# Design review: a minibinder for a Sphingomonas DUF6438 domain-containing protein

Target, possibly one domain of the full protein: MGRAAVFMLISVTLLAGCATGRQAKNQPKAERLSLVVGPCYGTCPVYSIELQPDGAGRFVGTEHVAVAGTRSFRADVAAQGDLMASLAVFRPATGSVVHTRCEQQVSDQPSYTITWTGGDGRATVLTHDRGCLSPANTRLNEVLAGLPAALGVQTMIGNR

Starting binder, 66 residues: MKIKLRKEGDEYYIYLKGKWYKIKVFNKKIFELDVELDGKKYRLIYLPASESYLLFDLDKGEQFTQ

In silico complex, binder last:
Amino acid sequence: MGRAAVFMLISVTLLAGCATGRQAKNQPKAERLSLVVGPCYGTCPVYSIELQPDGAGRFVGTEHVAVAGTRSFRADVAAQGDLMASLAVFRPATGSVVHTRCEQQVSDQPSYTITWTGGDGRATVLTHDRGCLSPANTRLNEVLAGLPAALGVQTMIGNR
Amino acid sequence: MKIKLRKEGDEYYIYLKGKWYKIKVFNKKIFELDVELDGKKYRLIYLPASESYLLFDLDKGEQFTQ
Repeated sequence: MGRAAVFMLISVTLLAGCATGRQAKNQPKAERLSLVVGPCYGTCPVYSIELQPDGAGRFVGTEHVAVAGTRSFRADVAAQGDLMASLAVFRPATGSVVHTRCEQQVSDQPSYTITWTGGDGRATVLTHDRGCLSPANTRLNEVLAGLPAALGVQTMIGNR
Repeated sequence: MKIKLRKEGDEYYIYLKGKWYKIKVFNKKIFELDVELDGKKYRLIYLPASESYLLFDLDKGEQFTQ
């Protein structure tokens, strides 16, 4: 009887676990995403994006874009989350810089620099040449090709 | 840690941990510099939308933290 009463009282006092259901459970910190799209040997758009966990974003158009210079935008939080989930399978070990495997390369394709930055400022970087034709890169190329539309910035880049 | 880059004439300088250091640039791309600092080689990457730089040790392939 005394053991059960003590456990019940302790359990009731911990019920304010509303704090444990939100941030107190040490949920992983959300990362911000940076994308840099470099030039090709043609008129490929050159631009950069930063995307915050809350969907706030910045676009910088550099070359061959409909909007040159810096523009702020806001993506849907669900779209931000879906994009981060789609990229997560390609994310390297935290703090590393990794280049995607390249079994066969087609020249004259743009490169991508994808950066995940945590709350402590630690950066994780994946570099990817779109011309690297490995089966493992097919899904990554699809995610990157769809990224501007998913974030609502396709019109800043233009129809390519 | 905020990294800054400054060019004065033909000389390049990088701001790390509260100090400016002279660097030698030996490869240059639109958003990347390969640099030498105190005999060691690094890659400096600019992220335009973040308005920030990343610095990586070219031998280790790891972000410069110290």

The site is built mostly from the target's β-strands. It combines small hydrophobic side chains (V36, V46, V60, V97, A123, V125) with serines and threonines (S34, S48, T113, T115) and the charged R32, E50 and R58. The binder meets it with its own strands, a loop carrying F31 and another running from P48 to S50. All structures and binding effects described here are computed, and none is measured.

## Trial 1: F56->D

The replacement F56->D is predicted to destabilize the complex severely. In the starting design, binder F56 extends from a strand onto target V97 and V125. With aspartate there, the binder cannot be placed reliably, probably because a short, charged side chain is costly to bury against two valines.

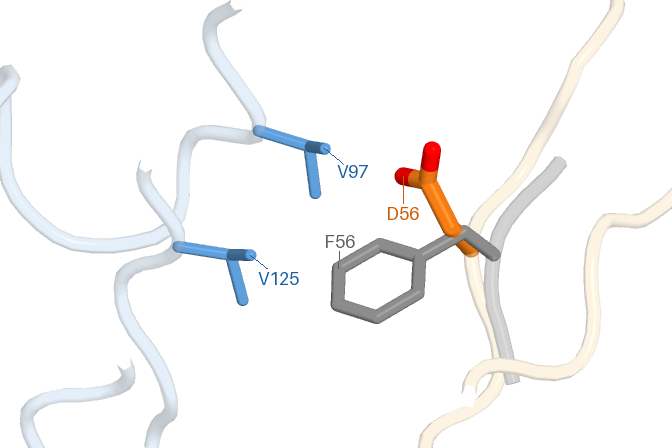
F56->D beside target V97 and V125, with the old side chain gray, the new one orange and target residues blue. The close-ups each come from a single predicted structure, whose polar contacts are dashed; the text follows the consensus of the predictions, so the two can differ.

## Trial 2: F31->Y

F31->Y performs about as well in silico as the running best and is not kept. The binder's loop phenylalanine rests on target V36 and V46, whereas tyrosine keeps V36 and hydrogen-bonds to target T62. Elsewhere, binder I45 reaches target V125, but binder P48 leaves target V60 and binder G61 loses its backbone bond to target V97. Gains and losses appear to cancel.

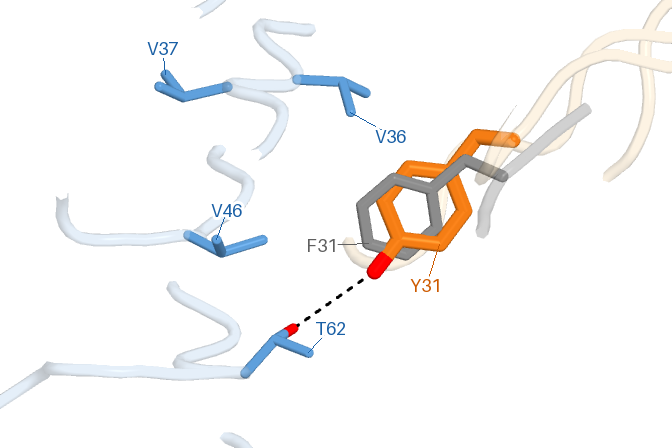
F31->Y with target V36, V37, V46 and T62.

## Trial 3: L54->F/F56->K

Together, L54->F/F56->K underperform by a wide margin in silico. The original binder residues cover target A123, V97 and V125, and the variant has no dependable binding position. A charge facing the valines is again a plausible cause, though the bulkier ring at binder position 54 may contribute.

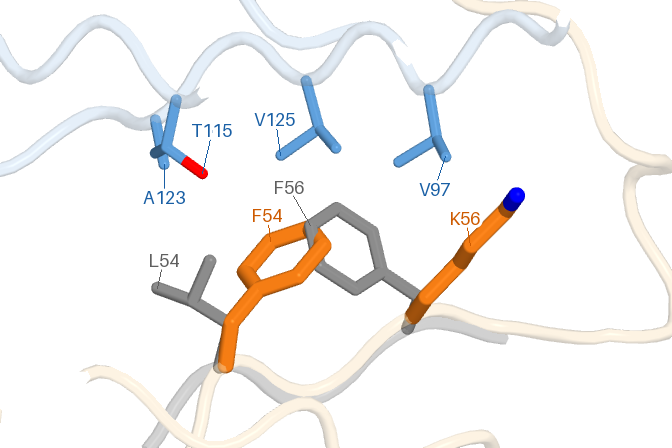
L54->F/F56->K laid onto the earlier design's pose, with target V97, T115, A123 and V125.

## Trial 4: E32->F

E32->F is predicted to destabilize the complex. Binder E32, on a strand, only grazes target T113, and phenylalanine finds no lasting partner. So small a change in contacts does not explain the loss.

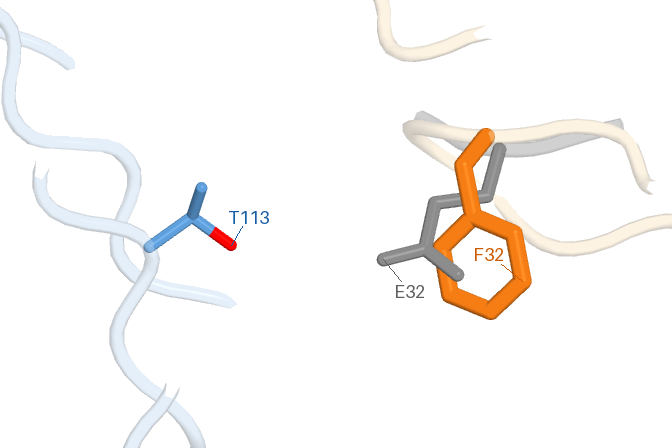
E32->F near target T113.

## Trial 5: F56->S

With F56->S, the design underperforms in silico. Serine gives up the ring's contacts with target V97 and V125, and the binder shifts: its L47 moves from target T115 to V36, its A49 stops leaning on target R58, and its L54 leaves target A123. The penalty is milder than with aspartate, suggesting that removing the ring hurts and adding a charge hurts more.

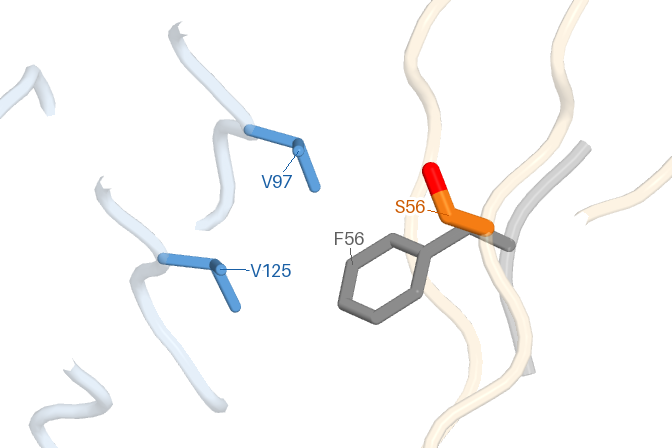
F56->S with target V97 and V125.

## Trial 6: A49->Q/L54->Y

A49->Q/L54->Y leaves predicted stability about the same, so the starting design remains the running best. Where the binder's loop alanine nestles against target S48, I49, E50 and R58, glutamine hydrogen-bonds to the backbones and side chains of target S48 and R58. Tyrosine keeps the leucine's contact with target A123, adds T115 and bonds to T117.

The binder also shifts, separating its F31, L47 and P48 from target V46, T115 and S48, respectively. The new polar bonds may only repay that lost packing.

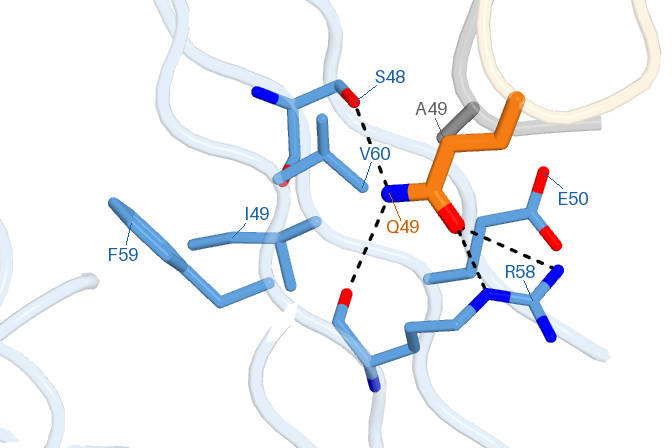
A49->Q, with the old binder laid onto the new pose, among target S48, E50, R58 and V60.

## Trial 7: F31->E

In silico, F31->E roughly ties with the running best and is not carried forward. Glutamate still touches target V36 but not V46. The binder settles differently, losing some contacts along its 48–50 loop while its E32, I45 and L47 gain target T127, V125 and S34, respectively. A ring at binder position 31 seems dispensable when other contacts can compensate.

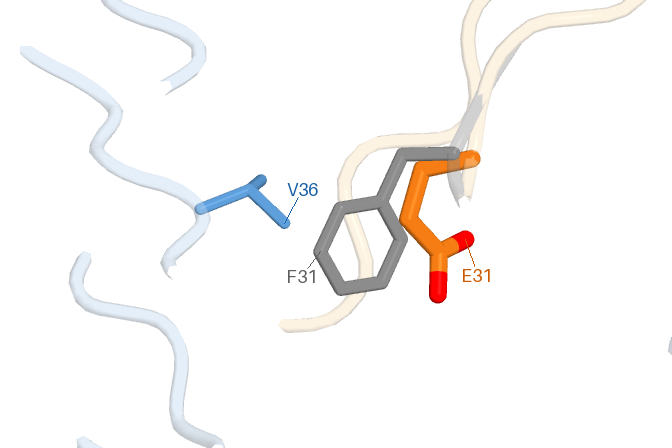
F31->E beside target V36, with the old binder laid onto the new pose.

## Trial 8: P48->G/E51->L

The pair P48->G/E51->L is predicted to destabilize the complex greatly. Binder P48 sits against target S48 and V60, while glycine only skims the surface. Leucine forfeits the salt bridge from binder E51 to target R58, and in the shifted pose binder S50 loses its hydrogen bonds to target S34 and E50. A more flexible loop, the missing charge pair or both could be responsible.

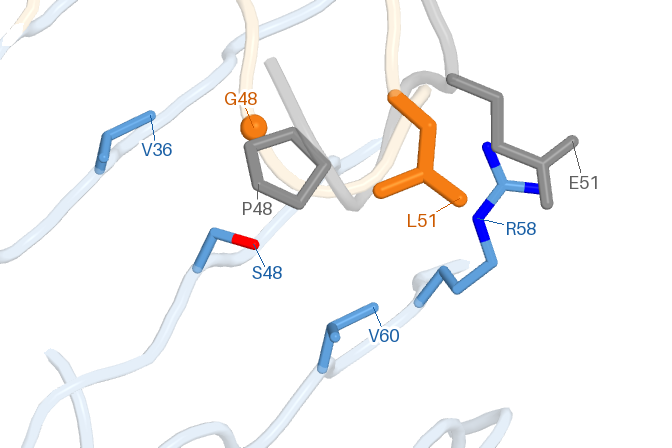
P48->G/E51->L with target V36, S48, R58 and V60.

## Trial 9: L47->F

L47->F heavily underperforms the running best in silico. This binder strand position keeps its contact with target T115 and adds S34. However, binder S50 loses its hydrogen bond to that serine, and binder E51 loses both its packing and its salt bridge with target R58. The ring seems to make room for itself at the expense of nearby polar pairings.

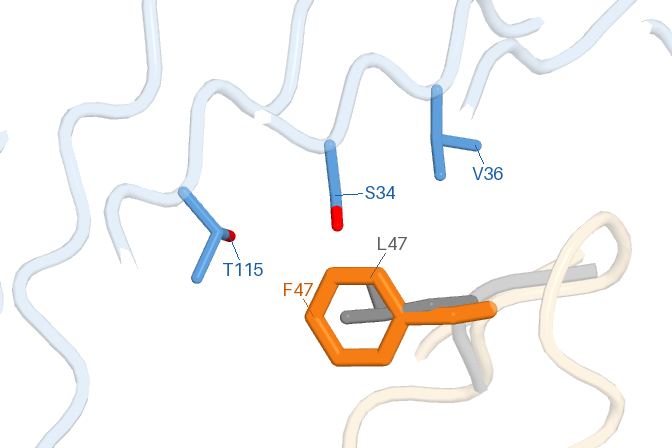
L47->F with target S34, V36 and T115.

## Trial 10: S52->E

S52->E is predicted to stabilize the complex, and the variant becomes the running best. The serine, on a binder strand, has no persistent target partner, whereas the longer, negative glutamate forms a salt bridge with target R32. That pairing apparently outweighs two losses: the bond from binder S50 to target S34, and the packing of binder E51 against target R58, whose salt bridge survives.

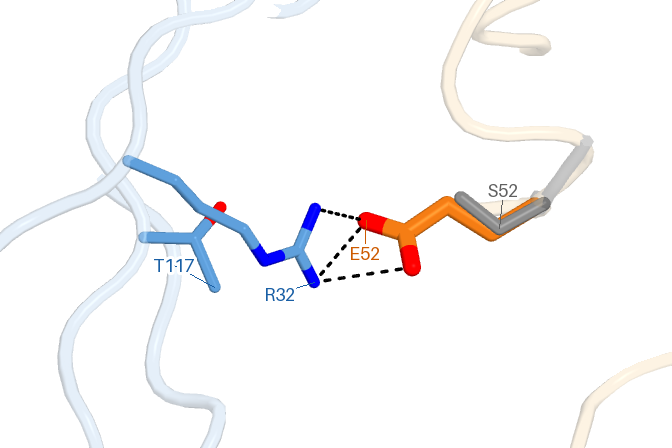
S52->E with target R32 and T117.

## Trial 11: A49->I/F56->Y

Added to the design carrying E52, A49->I/F56->Y underperforms in silico. Isoleucine reaches target V60 but lacks alanine's backbone hydrogen bond to target R58, and neighboring binder P48 comes away from target S48 and V60. Tyrosine retains the ring contacts with target S96, V97 and V125 and bonds to the backbone of A123. Crowding of the loop by a branched side chain is plausible, but neither replacement is tested alone.

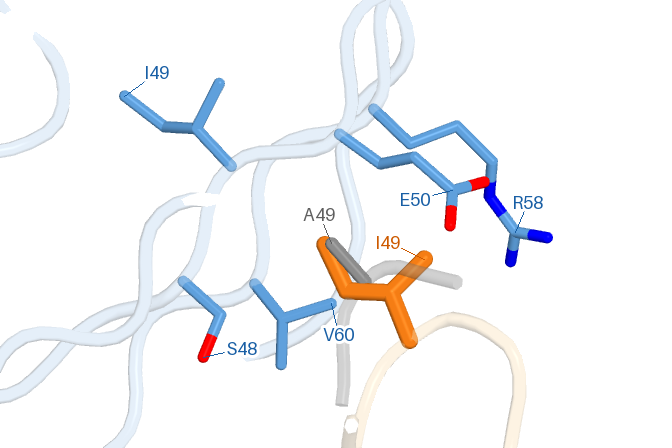
A49->I with target S48, I49, E50, R58 and V60.

## Trial 12: S50->D/E62->K

S50->D/E62->K is predicted to destabilize the complex sharply. In the running best, binder S50 hydrogen-bonds to target E50, and binder E62 just brushes target G95 and S96. The variant yields no trustworthy bound arrangement. Aspartate would face another carboxylate in target E50, so repulsion is a reasonable suspect, although this trial cannot separate it from the charge reversal at binder position 62.

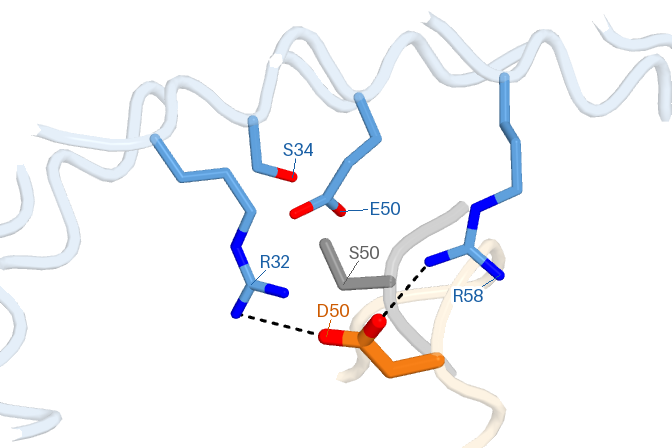
S50->D with target R32, S34, E50 and R58.

## Trial 13: E32->A

The single replacement E32->A underperforms badly in silico. The glutamate's faint contacts with target T113 and T127 vanish and binder P48 leaves target V36, while binder E51 regains packing against target R58. These modest changes do not account for so large a drop.

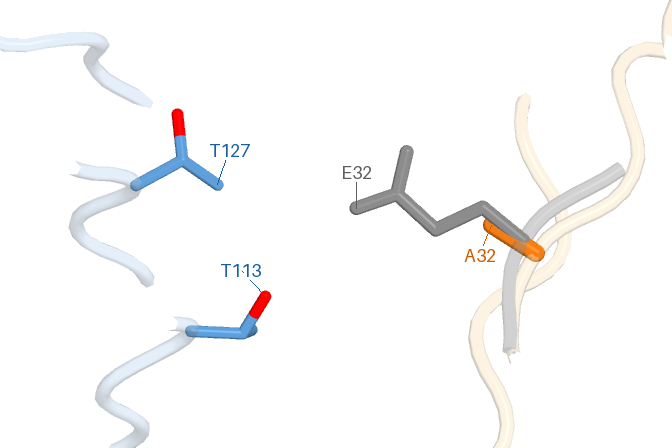
E32->A near target T113 and T127.

## Trial 14: I30->M/E32->Q

I30->M/E32->Q outperforms the running best in silico, and both replacements are carried forward. Methionine in the binder's loop lies against target P39, as isoleucine does, and glutamine drops the light contacts with target T113 and T127. The contacts show no clear source for the gain. Flexible methionine may fit the proline better, while glutamine preserves glutamate's length and polar character.

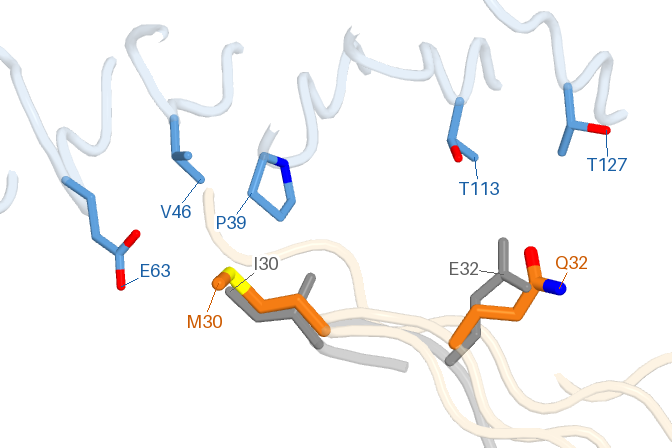
I30->M/E32->Q with target P39, V46, E63, T113 and T127.

## Trial 15: Q32->E/T65->N

Predicted stability is essentially unchanged by Q32->E/T65->N, and the running best stands. The restored glutamate again grazes target T113 and T127, while binder loop position 65 makes no sustained contact as either residue. This hints that binder M30 matters more than Q32 to the preceding gain, provided the asparagine is itself neutral.

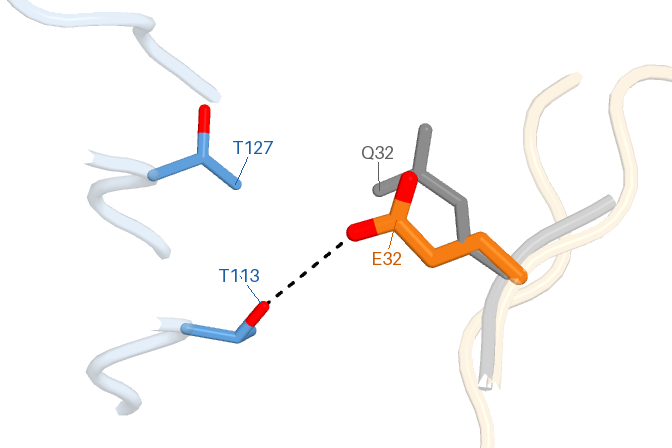
Q32->E near target T113 and T127.

## Trial 16: Q32->E/E62->K

Q32->E/E62->K comes out about level with the running best in silico and is not adopted. Both new side chains stay at the margins, glutamate by target T113 and T127 and lysine by target G95 and S96. Since the lysine is tolerated here, S50->D becomes the likelier cause of the loss in trial 12, though the backgrounds differ.

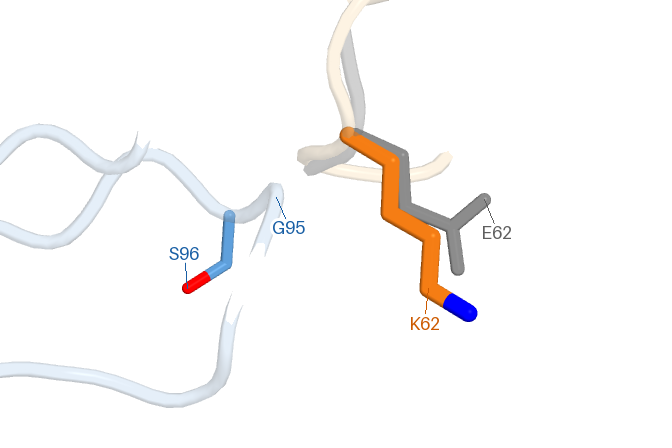
E62->K near target G95 and S96.

## Trial 17: L47->I/S50->Y

L47->I/S50->Y is predicted to destabilize the complex strongly. Isoleucine keeps target T115 and adds S34. Tyrosine trades serine's hydrogen bonds to target R32 and E50 for packing across target R32, S34 and E50 and a bond to T117. Meanwhile, binder E52 loses its salt bridge to target R32, and binder A49 lifts off target S48 and I49. The large ring probably crowds this polar cluster, but isoleucine may share the blame.

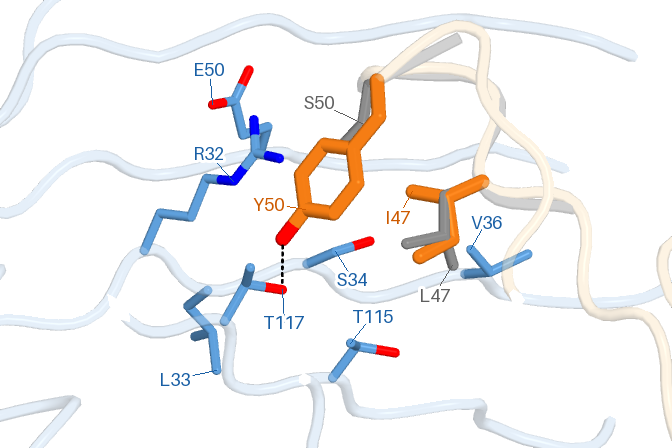
L47->I/S50->Y with target R32, S34, E50, T115 and T117.

## The resulting design and what the target wants

The best design overall comes from trial 14. It carries I30->M/E32->Q/S52->E, far outperforms the start in silico and has a confidently predicted interface.

Final binder: MKIKLRKEGDEYYIYLKGKWYKIKVFNKKMFQLDVELDGKKYRLIYLPASEEYLLFDLDKGEQFTQ

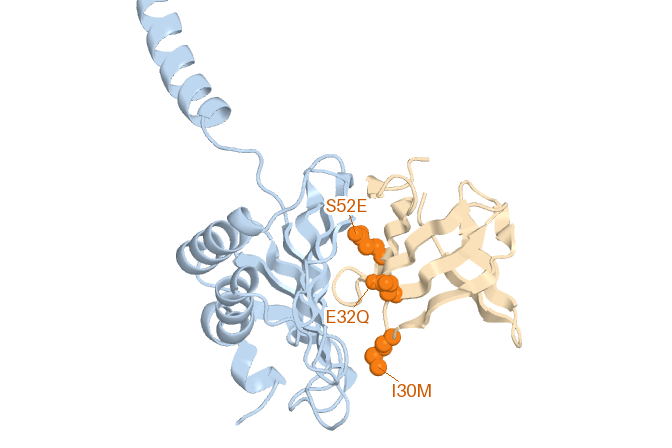
The whole final complex, with the target pale blue, the binder pale orange and side chains that differ from the start as orange spheres.

The predictions favor a hydrophobic ring at binder position 56, with phenylalanine covering target V97 and V125. Nearby, binder G61 and Q63 form backbone hydrogen bonds with target V97 and G95. They also favor glutamates at binder positions 51 and 52, paired with target R58 and R32. The evidence is cleanest for binder E52, whose benefit appears in a single replacement.

Compact side chains are favored around the binder's central loop: L47 against target T115, P48 against target V36, S48 and V60, A49 with its backbone bond to target R58, and a neutral S50 bonding to target R32 and E50. Methionine appears to suit binder position 30, over target P39. Binder position 32 does best with glutamine or glutamate, for reasons the contacts leave open. Binder position 31 accepts tyrosine or glutamate, and positions 49, 54, 62 and 65 tolerate some polar replacements in the pairs tried.

On the binder, the predictions argue against a small or charged residue at 56, phenylalanine at 47, and alanine or phenylalanine at 32. Less certainly, because the evidence comes from paired replacements, they disfavor an acidic or bulky residue at 50, isoleucine at 49, and giving up P48 and E51. Added contacts bring no predicted benefit here when they displace either salt bridge.